An aspartate stands out on a helix of the target, a glyoxalase/fosfomycin resistance/dioxygenase domain-containing protein from Candidatus Pelagibacterales. The starting nanobody hydrogen-bonds to it through a tyrosine and a histidine in CDR2, while CDR1 lies against a neighboring strand and CDR3 reaches an acidic loop.

Target sequence: MKGFVMIGTNDLESSAKFYDKLLDIIGLKAIYSDNKRIGYAHRDEDDVEFYVTKPANGDVATCGNGTQVSFSTDSREKVNNFHKVGMDIGGKNEGLPGIRPSGGDVYYAYVRDLDGNKICAYTNSEI

Starting nanobody: QVQLVESGGGLVQAGGSLRLSCAASGFTDSLGLLHWYRQAPGKEREWVAAIYWDFDVTHYADSVKGRFTISRDNAKNTVYLQMNSLKPEDTAVYYCNVGELLRPTSVQIYWGQGTQVTVSA

Folding the sequences together gives this model.
């Protein structure tokens, strides 16, 4: 991704437990933290691609209807593990691993995080 | 500038224990998130464990889970790695690191000089 995405949380510690485990499945690791946010990058990278944050205005974090953050992966096994781990650590199912009728051979899984944000892992790989 | 100094390494027989320390200085607020890594001769650097400065979240690589414990003493600005049931494959130079935000997109990673751990059969 050329840039970064920020999503809101109402409990940074709980989100750290969630995303540290979930994003590790797909090769991202927390590389920065302060009292407001945690930044994630691919292993050995210095550029943050994804933040989870307390909202800047101090109000309750909300998820936007129609908003989704999607992460590319290199295998269907990683997509399956992403969904399984997401369920095990307190996420909610938003779409089981699989191909979608309108999506060709792209393989997706969807989870809702602890604040209701929609997170997707996908791969163009057939394996 | 943040400075990190590892200590506590040494030679130990398999099954033994060591406690590593990572002492931090030169930061203005909090360290945020600290990682331990290790690098054996001829191998890539391997992530070992992580701890947050401001809340009680820790993580471990599968290869060390149940044997190593990461902890912190905020009054001493120090993070510890308690290493139990050591195996020869734990032999490596151990490093700690922290990240400091330079820009919204970019983190400066600060590394210590490392401390050698050698586990003999």
């Amino acid at each position: 991704m050329k840039g970064f995405v920020m999503i809101g949380t109402n409990d940074l510690e709980s989100s750290a437990k969630f995303y540290d485990k979930l994003l590790d499945i797909i090769g991202l690791k927390a590389i920065y933290s302060d009292n407001k946010r945690i930044g994630y990058a691919h292993r050995d990278e210095d550029d943050v691609e994804f933040y989870v944050t307390k909202p800047a205005n101090g109000d309750v974090a909300t998820c936007g209807n129609g908003t989704q953050v999607s992460f590319s992966t290199d295998s269907r096994e990683k997509v399956n593990n992403f969904h399984k781990v997401g369920m095990d650590i307190g996420g909610k199912n938003e779409g089981l691993p699989g191909i979608r009728p309108s999506g060709g051979d792209v393989y997706y899984a969807y989870v809702r995080d602890l604040d209701g944000n929609k997170i997707c892992a996908y791969t163009n790989s057939e394996i | 500038q943040v400075q990190l100094v590892e200590s506590g390494g040494g030679l130990v027989q398999a099954g033994g224990s060591l406690r590593l320390s990572c002492a931090a200085s030169g930061f203005t607020d909090s360290l945020g998130l600290l990682h331990w890594y290790r690098q054996a001769p001829g191998k890539e650097r391997e992530w070992v464990a992580a701890i947050y400065w401001d809340f009680d979240v820790t993580h471990y690589a599968d290869s060390v889970k149940g044997r190593f414990t990461i902890s912190r003493d905020n009054a001493k600005n120090t993070v510890y790695l308690q290493m139990n049931s050591l195996k020869p494959e734990d032999t490596a130079v151990y490093y700690c690191n922290v990240g400091e935000l330079l820009r919204p997109t970019s983190v400066q990673i600060y590394w210590g000089q490392g401390t050698q751990v050698t586990v003999s059969a």

All structures and changes in binding described here are computed, not measured. Residues are numbered sequentially along each chain, not by an antibody scheme. Each design edits the baseline, the best nanobody so far.

## Design 1: L33S

Leu33 in CDR1 rests on target Ala30 and Ile31. With serine in its place, the nanobody is a much poorer predicted binder. No reliable pose emerges, probably because a small polar side chain cannot cover this hydrophobic patch.

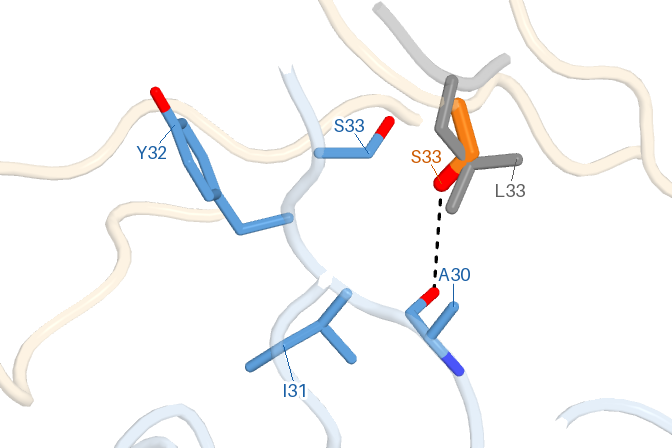
L33S near target Ala30 and Ile31, with the old side chain gray, the new one orange and target residues blue. Here and below, any dashes link polar atoms that lie close in one sampled model; some don't hold up in repeat predictions, and the text doesn't count them.

## Design 2: G32A

This edit adds a methyl group to CDR1's Gly32, which grazes target Ser33. The result is a poorer predicted binder. Alanine packs against that serine, so the contacts do not explain the loss; the loop may need glycine's backbone freedom.

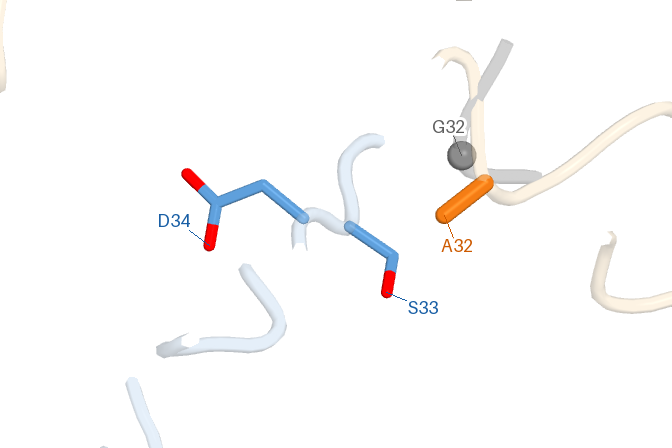
G32A beside target Ser33 and Asp34.

## Design 3: G32E

Glutamate replaces the same glycine at the edge of target Ser33, giving a much poorer predicted binder. It lies against target Ser33 and Asp34, where neighboring negative charges may add to the cost of losing glycine.

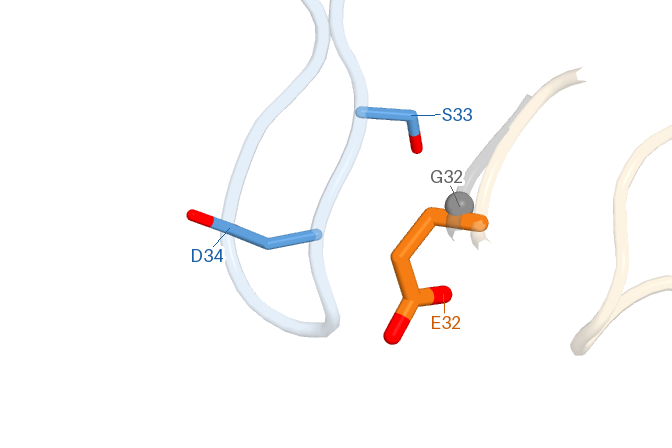
G32E with target Ser33 and Asp34.

## Design 4: H35Q and S106I

His35 in CDR1 contacts target Lys29 and hydrogen-bonds to the backbone of Ala30, while Ser106 in CDR3 brushes target Asp46 and Asp47. Changing them to glutamine and isoleucine makes a much poorer predicted binder, with no dependable pose. Loss of the histidine's contacts is a plausible cause, but the edits cannot be separated.

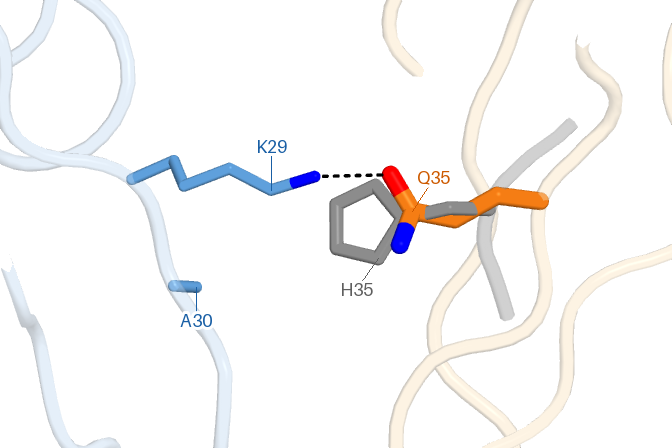
H35Q near target Lys29 and Ala30.

## Design 5: G32T

Threonine now takes the place of binder Gly32, in faint contact with target Ser33. This is a poorer predicted binder, although the threonine bonds to that serine's backbone and packs against it and Asp34. Elsewhere, binder Val107 leaves target Tyr32, and binder Arg103 nears the like-charged target Arg37. All three replacements fit a preference for glycine's flexibility or small size.

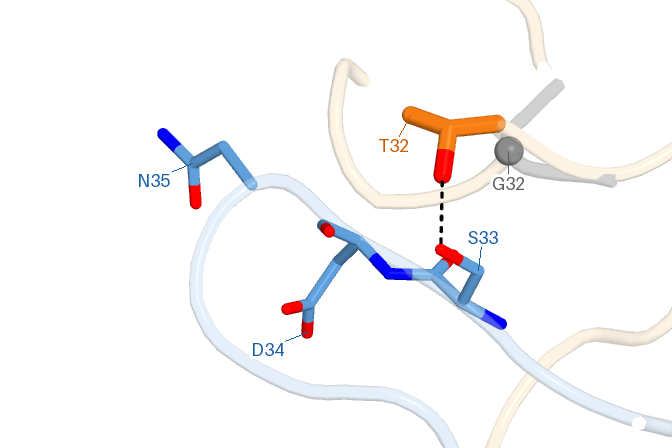
G32T beside target Ser33, Asp34 and Asn35.

## Design 6: H35A and D54N

Alanine replaces binder His35, the partner of target Lys29 and Ala30, and asparagine replaces CDR2's Asp54, which skims target Asp34 and Asn35. Together they yield a poorer predicted binder. Asn54 bonds to the backbone of target Asp34, but Ala35 makes no lasting contact, and binder His59 loses its bond to target Asp20. The losses may outweigh the gain, though neither edit is tested alone.

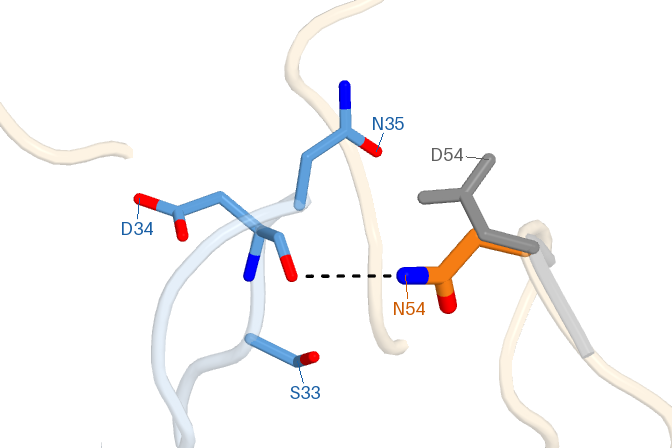
D54N near target Ser33, Asp34 and Asn35.

## Design 7: V107T

Val107 in CDR3 sits on target Ile31 and Tyr32 and shares a backbone hydrogen bond with target Asp46. Threonine swaps one of its methyl groups for a hydroxyl. The design is a much poorer predicted binder and cannot be placed with confidence. Since the shapes are similar, polarity at a hydrophobic contact is the likely problem.

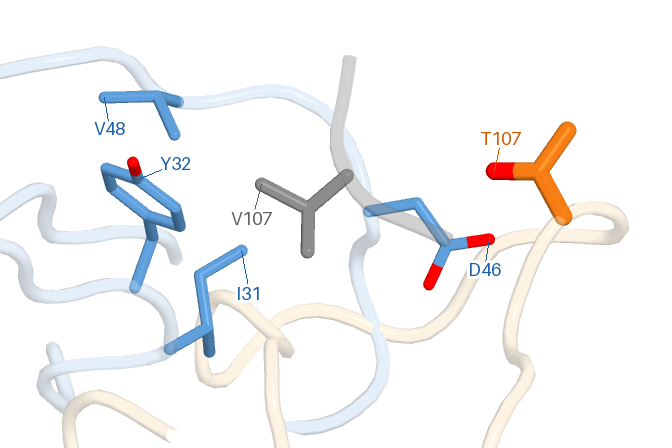
V107T laid onto the baseline's pose, with target Ile31, Tyr32 and Asp46.

## Design 8: Y52W and L101T

Tyr52 in CDR2 hydrogen-bonds to the target's helical aspartate, Asp20, and also contacts its Ala16, Ser33 and Ile38. Leu101 in CDR3 leans on target Tyr32. Substituting tryptophan and threonine gives a much poorer predicted binder whose pose is uncertain. Tryptophan is bulkier and lacks the hydroxyl, while threonine offers less nonpolar surface than leucine; either could be responsible.

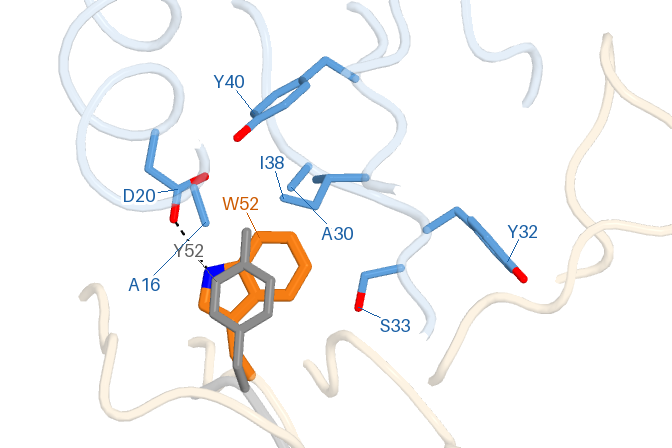
Y52W among target Ala16, Asp20, Ser33 and Ile38.

## Design 9: T105N

Thr105 in CDR3 touches target Phe4 and pairs backbone to backbone with target Val48. Asparagine here makes a better predicted binder, and T105N enters the baseline. It keeps both interactions, packs against Val48 and adds a hydrogen bond to that residue's backbone. The amide probably reaches a partner that threonine's shorter side chain cannot.

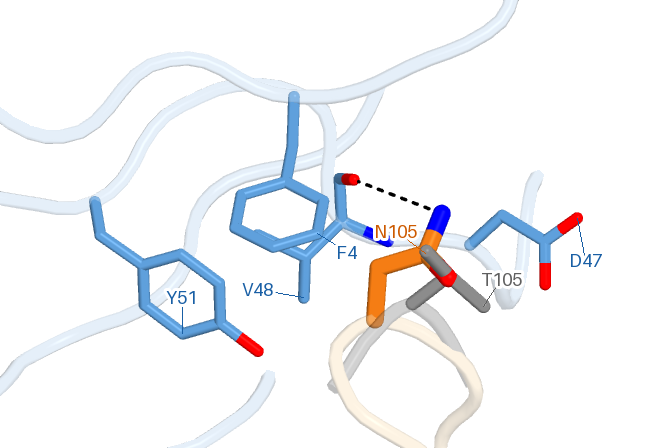
T105N with target Phe4, Val48 and Tyr51.

## Design 10: Y52L and L101M

Binder Tyr52, bonded to target Asp20, becomes leucine, and binder Leu101, on target Tyr32, becomes methionine. A much poorer predicted binder results, without a trustworthy pose. Both replacements tried for Tyr52 remove its hydroxyl, suggesting that the bond matters, but Leu101 changes each time too.

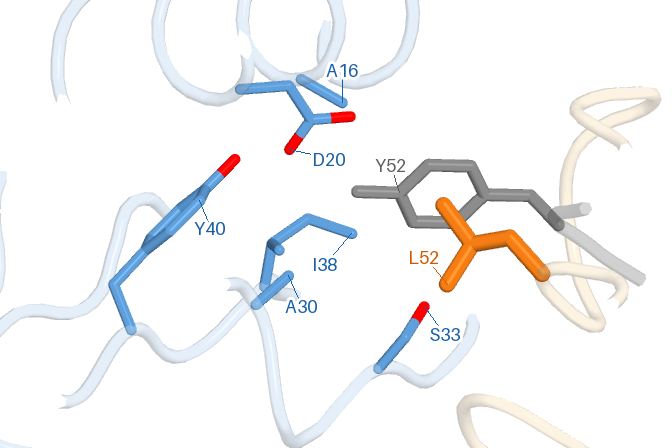
Y52L among target Ala16, Asp20, Ser33 and Ile38.

## Design 11: L33R

Arginine replaces binder Leu33 over target Ala30 and Ile31. The nanobody becomes a much poorer predicted binder. Arg33 forms a salt bridge with target Asp20 but gives up Ile31. Binder His35 also loses its bond to target Ala30, and framework Trp47 leaves target Lys29. As with serine, a polar residue seems unable to make up for leucine's packing.

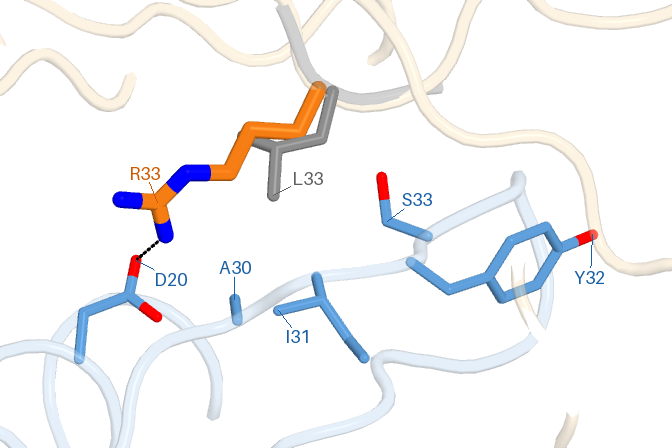
L33R near target Asp20, Ala30 and Ile31.

## Design 12: V57A

Val57 in CDR2 lies against Glu13 and Lys17 on the target helix. Trimming it to alanine produces a better predicted binder, so V57A is carried forward. Ala57 still touches Lys17, which now bonds to the backbone of binder Asp56. Binder His59 trades its bond to the side chain of target Asp20 for bonds to that residue's backbone and to Asp24. The smaller residue may let CDR2 settle more favorably along the helix.

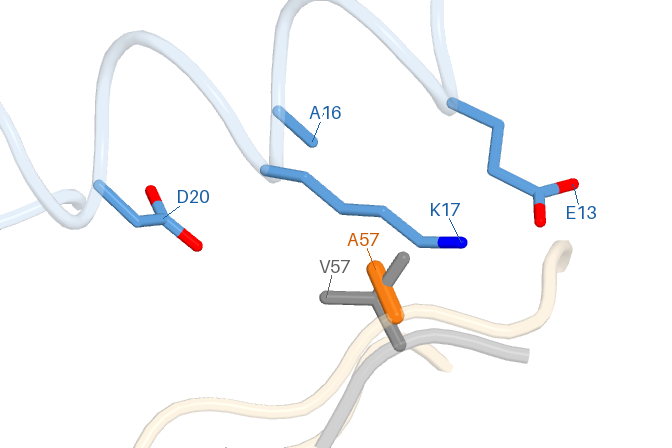
V57A beside target Glu13, Lys17 and Asp20.

## Design 13: I109V

Ile109 in CDR3 only just reaches target Ile31 and Asp46. Shortened to valine, it gives neither a better nor a poorer predicted binder, and the baseline stands. Valine still grazes Asp46, so the missing methyl group apparently contributes little.

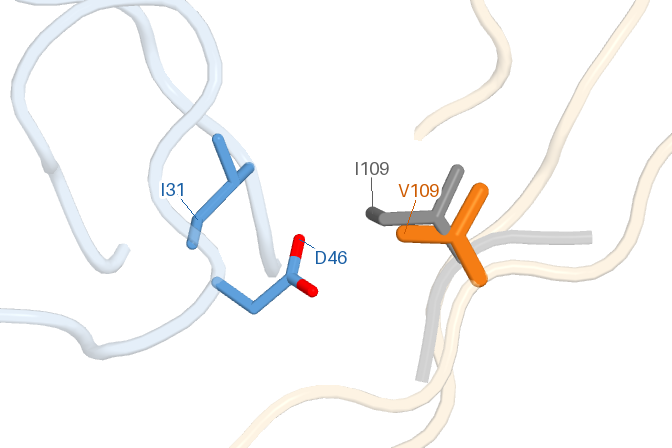
I109V near target Ile31 and Asp46.

## Design 14: I109E

Glutamate replaces the same isoleucine on the fringe of target Ile31 and Asp46. This design is a much poorer predicted binder. The new carboxylate sits close to Asp46, making repulsion the likely cause, and binder His59 also loses its bond to target Asp24.

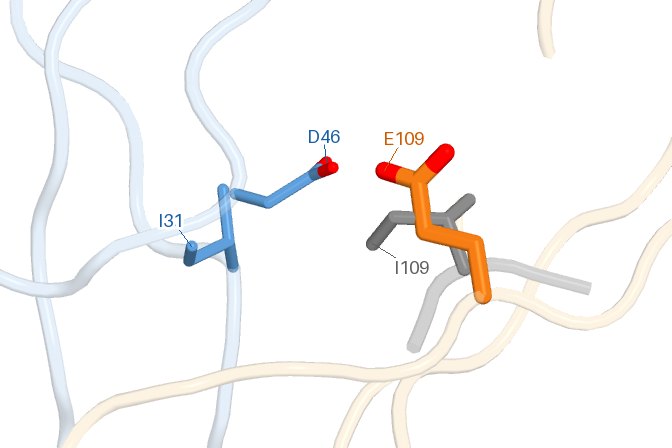
I109E near target Ile31 and Asp46.

## Design 15: P104S and I109Y

Serine replaces CDR3's Pro104, which contacts target Phe4 and bonds through its backbone to target Tyr51. Tyrosine replaces binder Ile109, loosely touching target Ile31 and Asp46. The pair makes a comparable predicted binder and is not kept. Ser104 has no persistent contact, while Tyr109 packs against Asp46 and binder Asn105 picks up Tyr51. Gains and losses may cancel.

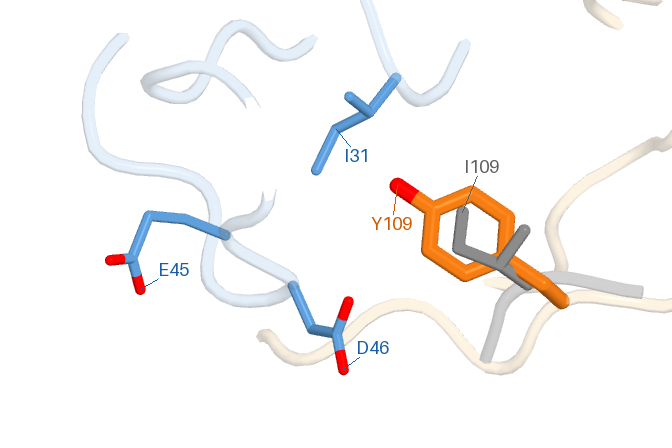
I109Y with target Ile31, Glu45 and Asp46.

## Design 16: F55L and A57V

In CDR2, leucine replaces Phe55, which covers target Leu12, Glu13, Ala16 and Ile38, while binder Ala57, on target Lys17, reverts to valine. The outcome is a poorer predicted binder. Leu55 retains only Glu13, and the hydrogen bonds gained with V57A disappear. The reversion alone might explain the decline, so the cost of losing the ring is uncertain.

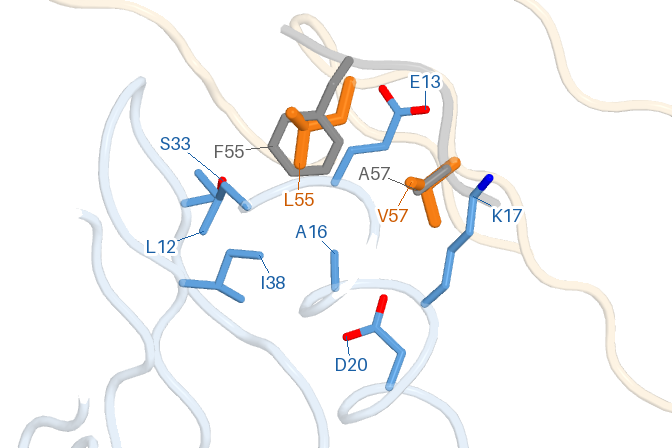
F55L and A57V with target Leu12, Glu13, Ala16 and Lys17.

## Design 17: Q108R and I109F

In CDR3, Gln108, which has no regular target partner, becomes arginine, and Ile109, brushing target Ile31 and Asp46, becomes phenylalanine. This is a better predicted binder, and both edits are kept. Phe109 packs against both target residues, binder Leu33 gains target Tyr32, and binder Ser106 bonds to target Asp47. The ring may fill spare space, while Arg108, though making no stable contact, may complement the acidic loop from a distance. Neither edit can be credited alone.

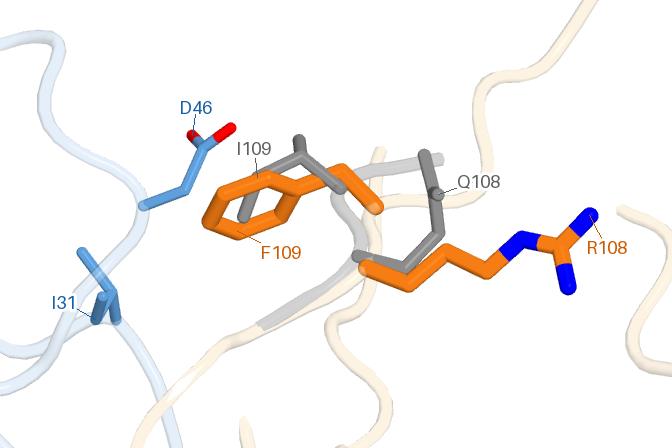
Q108R and I109F with target Ile31 and Asp46.

## What the target wants

Design 17, carrying V57A, T105N, Q108R and I109F, is the best overall. It is a much better predicted binder than the starting nanobody, and its interface is modelled with confidence.

Final nanobody: QVQLVESGGGLVQAGGSLRLSCAASGFTDSLGLLHWYRQAPGKEREWVAAIYWDFDATHYADSVKGRFTISRDNAKNTVYLQMNSLKPEDTAVYYCNVGELLRPNSVRFYWGQGTQVTVSA

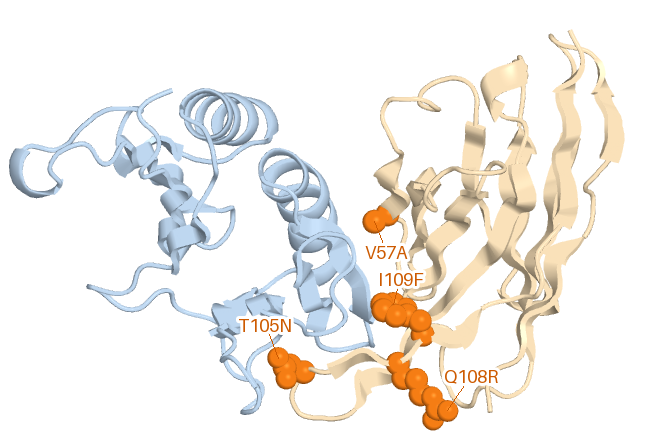
The final complex, with the target pale blue, the binder pale orange and side chains that differ from the start as orange spheres.

The predictions favor nonpolar cover for the target strand from Ala30 to Tyr32, supplied by binder Leu33, Leu101, Val107 and Phe109, with binder His35 and Trp47 against target Lys29. Along the helix, they favor keeping the binder's aromatic Tyr52 and Phe55, a small residue at 57, and hydrogen bonds from Tyr52 to target Asp20 and from His59 to target Asp20 and Asp24. In CDR3, they favor an amide at 105 that reaches the backbone of target Val48.

The evidence is clearest at binder positions 32, 33, 57, 105, 107 and 109, where edits are tested singly. It argues against replacing Gly32, putting polar side chains at 33 or 107, or placing a negative charge at 109 beside target Asp46. In these models, a new hydrogen bond or salt bridge is no guarantee of a gain when existing packing is lost with it.